The target is a DUF3750 domain-containing protein from Pirellulaceae.

Target sequence: MTAEAVTVELWAARLPGPFRFAEHCWLLIRRGDQCDRWEVWQDADFGGESWGHLHRNLMAPTAGIRNHPAYFLHRWCDHEAARIAIRTDAAPDSYPWCRTYRYVPGPNSNTFVQWCLEDRYRLSWRSVGAGYARRMRKDGSKQGWGKQ

Starting minibinder sequence: DKFKKAFTKFVELIIDDYADDDEDDLDEYFESKEMEKAFYKAMDYAEDDEDYDLDSLDDKLEDYAKKKGIKI

The two are predicted to dock like this:
């Protein structure tokens, strides 16, 4: 009936050691008091809310990586947030790579986030693996993001 | 140093791939294999000796991204 107020946030943290040029991204979906953290990690089936490499609420919403703090990148509200949230919530059933993980060339953690965002936001060059989502979507779909 | 060279090449390939936004000219197979090779070569040179000057390297990589036309 009426769409709930929902907010989606993009967050990242730098990888440890020599890979600190790179980002691991994740999404937060906020609905009222609830906040769900969605991300992909190399470890599969690590916790109770996992579908292979895909995890919901494996870590606290703004937990970083080791000594690297999480930082905020972008927020969506209203209609766009609702569309991202619906796609992200469906990821256990529709994300193609819950059981496949390769840091290079992908699919990896940033592949998942870019897949959720479609054309609404292009992840930084530091988000290694994001391009895998774009390339594979082009292979599988002629309609794209850019209906506009 | 061998690590820095291999790692720089790896990241330059990532940046090149990001800058190449042609819709149909996806040689993903070639670029992903080259990227994957460069990644593992850099990892082979990554000793447990740390304390590399990674800030200087990161600055050079940002300059490279600018040269490739990445807006930032």
């Amino acid at each position: 009936m009426t769409a709930e107020a929902v907010t989606v946030e993009l967050w990242a943290a730098r990888l440890p050691g020599p890979f600190r040029f790179a980002e691991h991204c994740w999404l937060l979906i906020r609905r009222g008091d609830q906040c769900d953290r969605w991300e992909v990690w190399q470890d599969a089936d690590f916790g109770g809310e996992s579908w292979g490499h895909l995890h919901r609420n494996l870590m606290a919403p703004t937990a970083g990586i080791r000594n690297h703090p999480a930082y905020f990148l972008h927020r969506w509200c209203d209609h766009e947030a609702a569309r991202i949230a619906i796609r992200t919530d469906a990821a256990p059933d529709s994300y193609p790579w819950c059981r496949t993980y390769r840091y290079v060339p992908g699919p990896n953690s940033n592949t998942f986030v870019q897949w959720c965002l479609e054309d609404r936001y292009r992840l930084s060059w530091r988000s290694v693996g994001a391009g895998y989502a774009r390339r594979m979507r082009k292979d599988g779909s002629k309609q794209g993001w850019g209906k506009q | 140093d061998k690590f820095k060279k291999a790692f720089t090449k790896f990241v330059e390939l990532i940046i090149d791939d990001y800058a190449d936004d042609d819709e149909d000219d996806l040689d993903e197979y070639f670029e992903s294999k080259e990227m994957e090779k460069a990644f593992y070569k850099a990892m082979d040179y990554a000793e447990d000796d740390e304390d590399y000057d990674l800030d200087s390297l990161d600055d050079k990589l940002e300059d490279y991204a600018k040269k490739k036309g990445i807006k930032i």

All structures and effects described here are computed, and none has been confirmed by experiment.

The first design changes the binder from E to I at position 31 and L to E at position 54. E31, in helix 2, forms a salt bridge with target R135, while L54, in helix 3, rests against target P18. With both mutations applied, predicted binding is maintained. The pose shifts, with I31 meeting target P105 and V128, and E54 meeting target G17. Gains and losses may cancel, and the starting binder remains the reference.

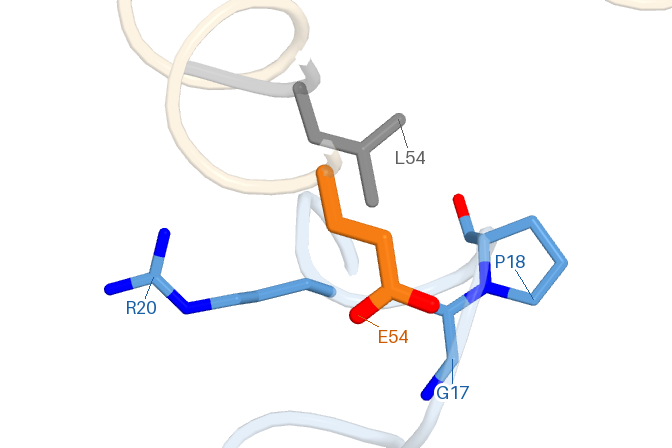
L to E at position 54 near target G17, P18 and R20, with the old side chain gray, the new orange and the target's residues blue. Dashes in these pictures mark polar contacts in a single prediction; the text counts only contacts that most of the models share.

Next comes L to A at position 61 in helix 3, where the leucine only grazes target W125. What happens to predicted binding is that it rises sharply. The alanine contacts target F21 and W125, and binder F10 and A42 pick up target F19. Removing bulk probably lets the helices settle better around these aromatic rings. This becomes the reference.

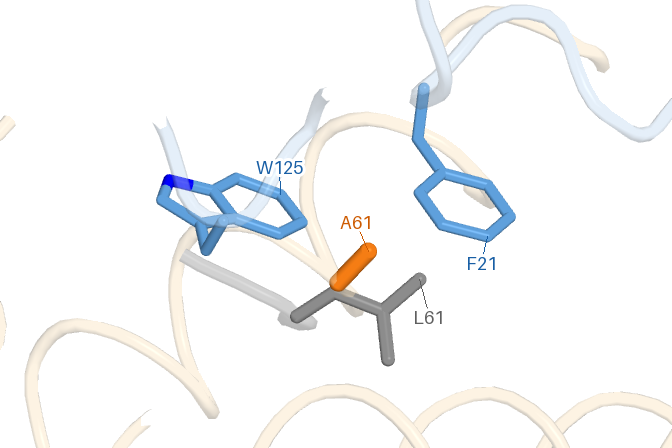
L to A at position 61, beside target F21 and W125.

The following design combines D to E at position 21 with A to G at position 65. D21, in helix 1, pairs with target R134, and A65, in helix 3, touches target W125. Introducing them raises predicted affinity. E21 bridges to target R122 and R134 and makes a backbone hydrogen bond with K138, while G65 has no consistent partner. The longer acid may help, as may extra room beside the tryptophan, but the two cannot be separated. Both carry forward.

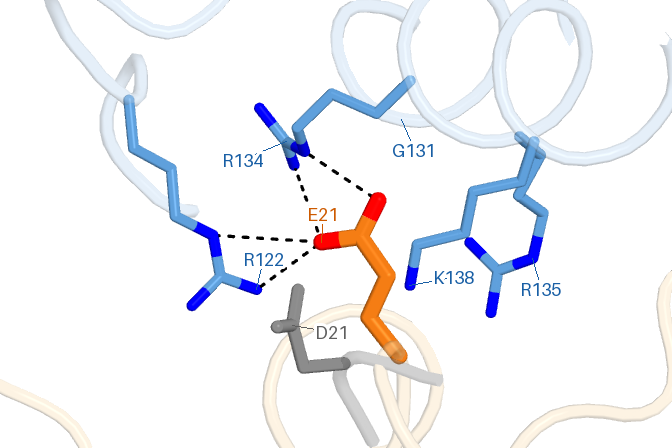
D to E at position 21, with target R122, G131, R134, R135 and K138.

M to N at position 35 replaces a helix 2 side chain lying against target V104 and P105. With it applied, modelled binding is greatly reduced. The asparagine finds no lasting contact, the binder shifts, and its F3, F7 and F10 lose packing against target P18 or F19. A short amide seems poorly suited to this nonpolar patch, and M35 stays.

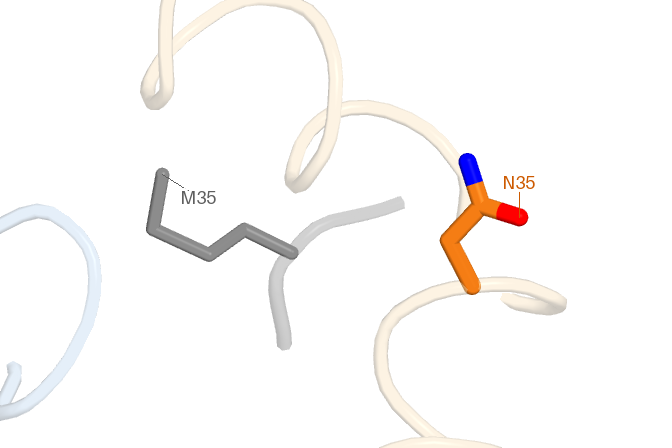
M to N at position 35, with the old binder superimposed on the new pose.

In helix 1, Y to H at position 18 comes with E to D at position 21. Y18 lies against target R122, S124 and W125, and E21 engages target R122, R134 and K138. Predicted binding goes down steeply, so neither is kept. H18 retains the tyrosine's partners, and D21 holds both salt bridges but loses the hydrogen bond to K138. These modest differences hardly explain the size of the drop, and neither mutation can be blamed alone.

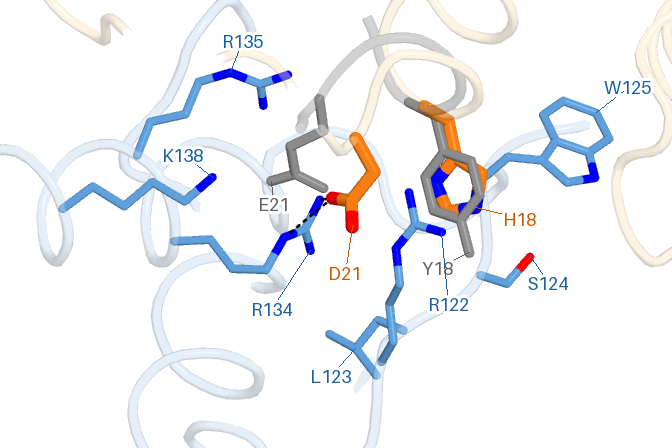
Y to H at position 18 and E to D at position 21, with target R122 through W125, R134, R135 and K138.

F to V at position 39 alters the helix 2 residue seated against target F19, Y103 and V104. Introducing it lowers predicted affinity substantially. The binder can no longer be placed reliably, perhaps because a short, branched side chain cannot span this hydrophobic surface.

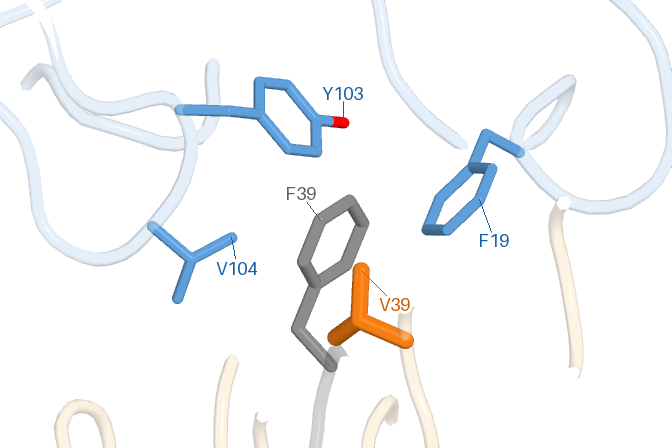
F to V at position 39, with target F19, Y103 and V104.

From the same reference, F to I at position 39 puts a somewhat larger aliphatic group in place of that ring. With this applied, binding is expected to be much weaker. Isoleucine holds none of the ring's three partners steadily, suggesting that hydrophobicity without the appropriate reach or shape is insufficient. F39 stays.

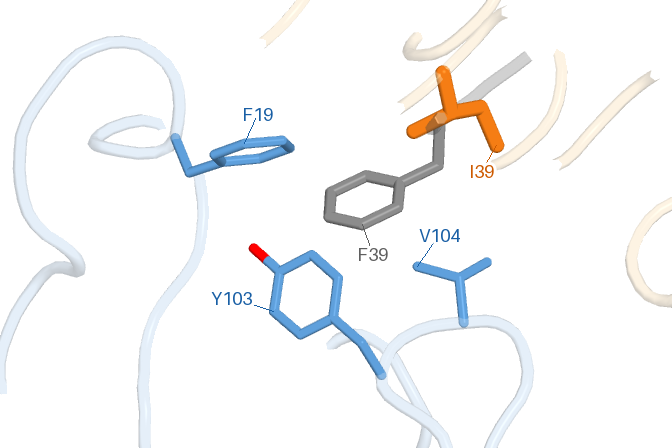
F to I at position 39, with target F19, Y103 and V104.

I to K at position 70 changes a binder loop residue that leans on target W125. What happens to computed binding is that it falls a long way. The lysine makes no persistent contact, so the likely cost is lost nonpolar cover for the tryptophan. The reference is unchanged.

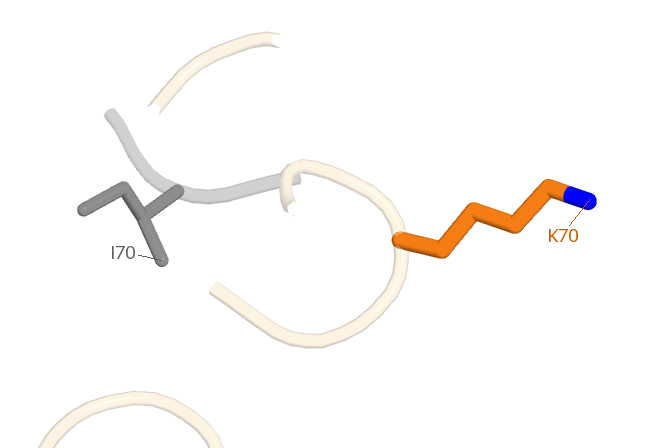
I to K at position 70, with the old binder overlaid on the new pose.

Another design pairs F to M at position 39 with I to V at position 70, the residues covering the target's F19, Y103 and V104 patch and its W125, respectively. Introducing both keeps predicted affinity about level. M39 reaches Y103 and V104, and V70 still touches W125. Long, flexible methionine apparently fits where the beta-branched residues do not, but the pair is not carried forward.

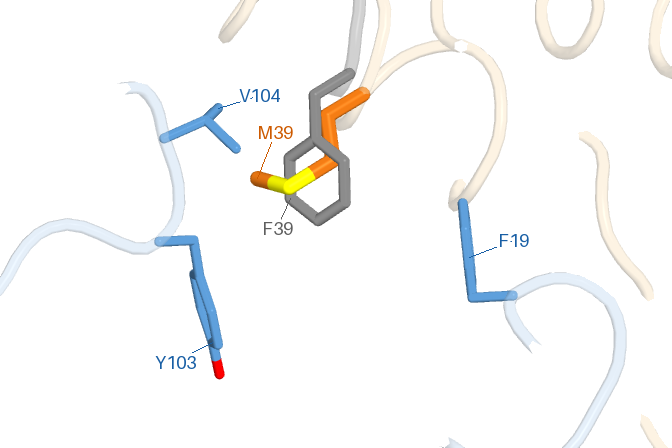
F to M at position 39, with target F19, Y103 and V104.

E to A at position 36 trims a helix 2 side chain that pairs with target R102 and lies along V104. With it applied, predicted binding is severely reduced, and no dependable pose emerges. Alanine presumably gives up both the charge pairing and the packing of glutamate's methylene groups. E36 stays.

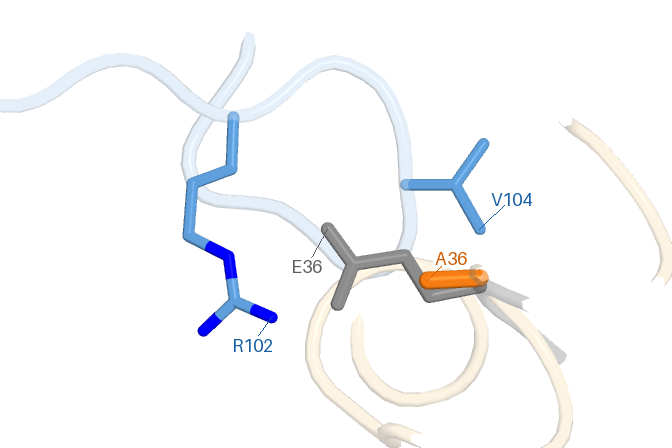
E to A at position 36, overlaid on the reference pose beside target R102 and V104.

V to A at position 11 shortens a helix 1 residue touching target F21. Modelled binding goes down. Alanine has no steady partner, probably because it falls short of the ring, and the reference keeps its valine.

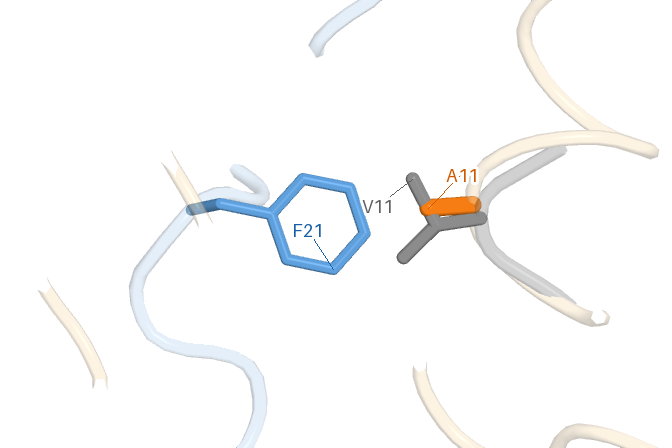
V to A at position 11, beside target F21.

I to E at position 15 arrives with D to Q at position 25. I15, in helix 1, sits against target W125, whereas the loop residue D25 has no regular contact. Introducing the pair greatly lowers expected affinity and leaves the binder's placement uncertain. A charge against the tryptophan is the likelier cause, although this design does not isolate it. Both are dropped.

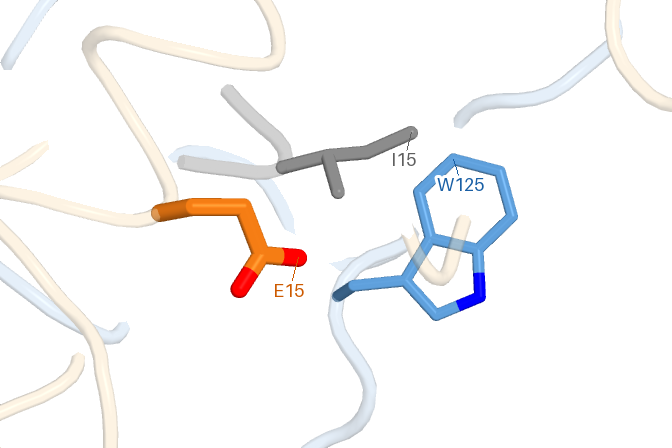
I to E at position 15, overlaid on the reference pose beside target W125.

In helix 2, E to Q at position 36 accompanies M to V at position 43. E36 contacts target R102 and V104, and M43 contacts target F19. With these applied, predicted binding is reduced, and the reference stands. Q36 touches target V104 and P105 but lacks the salt bridge, while V43 still meets F19. The missing charge plausibly matters, though the smaller valine may contribute.

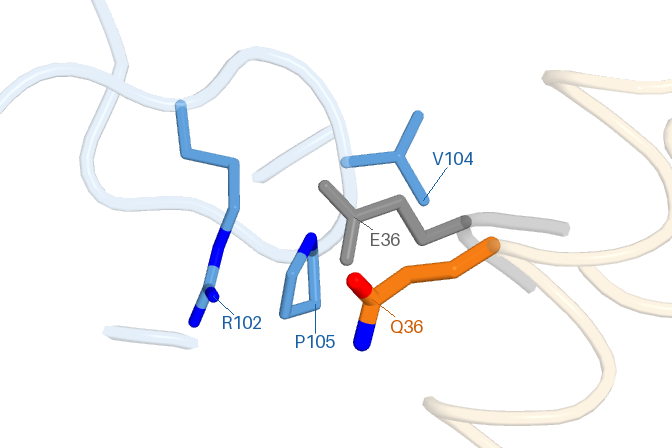
E to Q at position 36, with target R102, V104 and P105.

F to I at position 10 replaces a helix 1 ring nestled among target F19, F21 and V104. What happens to predicted binding is that it drops sharply. Isoleucine merely brushes F19, which suggests that the broad ring is what ties these target loops into one contact surface. F10 stays.

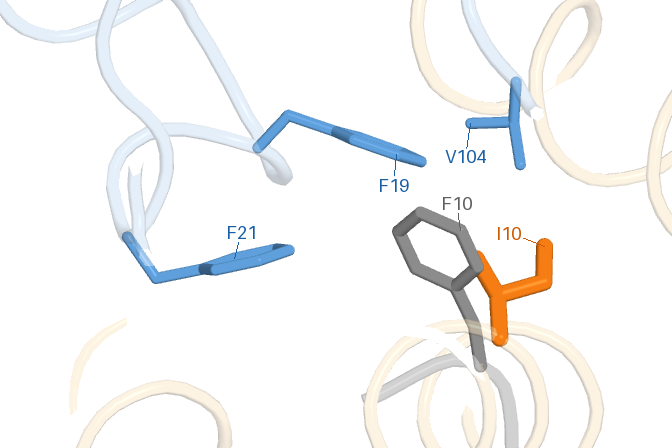
F to I at position 10, with target F19, F21 and V104.

E to F at position 36 puts an aromatic ring where glutamate meets target R102 and V104. Introducing it lowers computed affinity drastically, with no trustworthy pose, and it is discarded. Taken with alanine and glutamine, this suggests that the site favors a negative charge for which bulk cannot substitute.

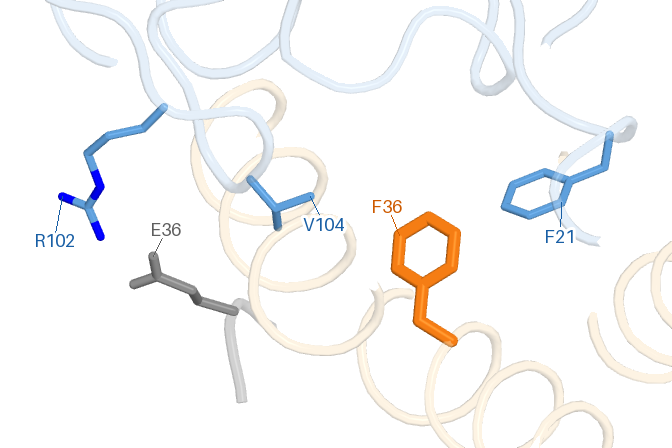
E to F at position 36, overlaid on the reference pose with target F21, R102 and V104.

D to E at position 58 lengthens a helix 3 acid paired with target R20. With it applied, predicted binding is enhanced. E58 preserves the salt bridge and also lies against target R20 and F21, so the extra methylene seems to add packing without sacrificing charge. This design becomes the reference.

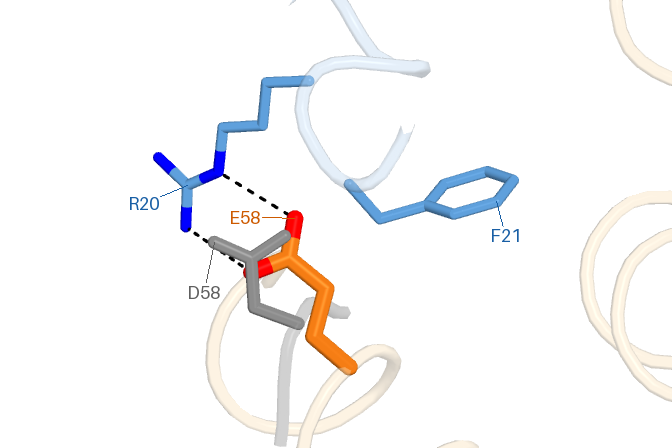
D to E at position 58, beside target R20 and F21.

I to L at position 14 reshapes a helix 1 residue touching target F21 and V128. Predicted binding stays put. Leucine keeps both partners and adds target W125 without evident benefit, so the site appears to accept either shape. The reference retains I14.

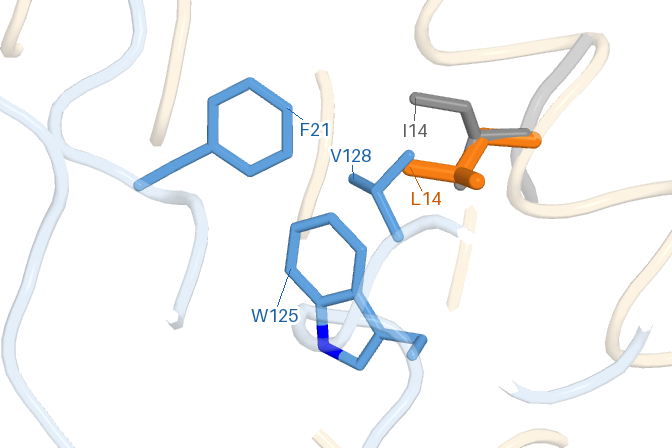
I to L at position 14, with target F21, W125 and V128.

The best design overall carries D to E at positions 21 and 58, L to A at position 61 and A to G at position 65. Its interface is modelled with confidence, and it is predicted to bind far better than the starting binder.

Final sequence: DKFKKAFTKFVELIIDDYADEDEDDLDEYFESKEMEKAFYKAMDYAEDDEDYDLDSLEDKAEDYGKKKGIKI

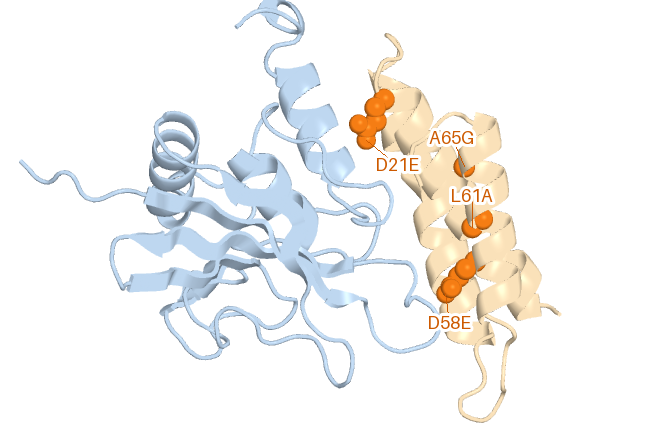
The final complex, with the target pale blue, the binder pale orange and the side chains that differ from the start as orange spheres.

The predictions favor a binder that covers the target's hydrophobic loops around F19, F21, V104 and W125. On the binder, that means an aromatic ring at 10, long nonpolar side chains at 35 and 39, and aliphatic ones at 11, 14, 70 and probably 15. Position 61 does better small, and tyrosine is the safer choice at 18. Around this core, glutamates suit the target's arginines: 36 for R102, 58 for R20 and, less certainly, 21 for R122 and R134. The predictions argue against polar or charged replacements in the hydrophobic contacts, beta-branched residues at 10 or 39, trimming 11 to alanine, and removing the charge at 36.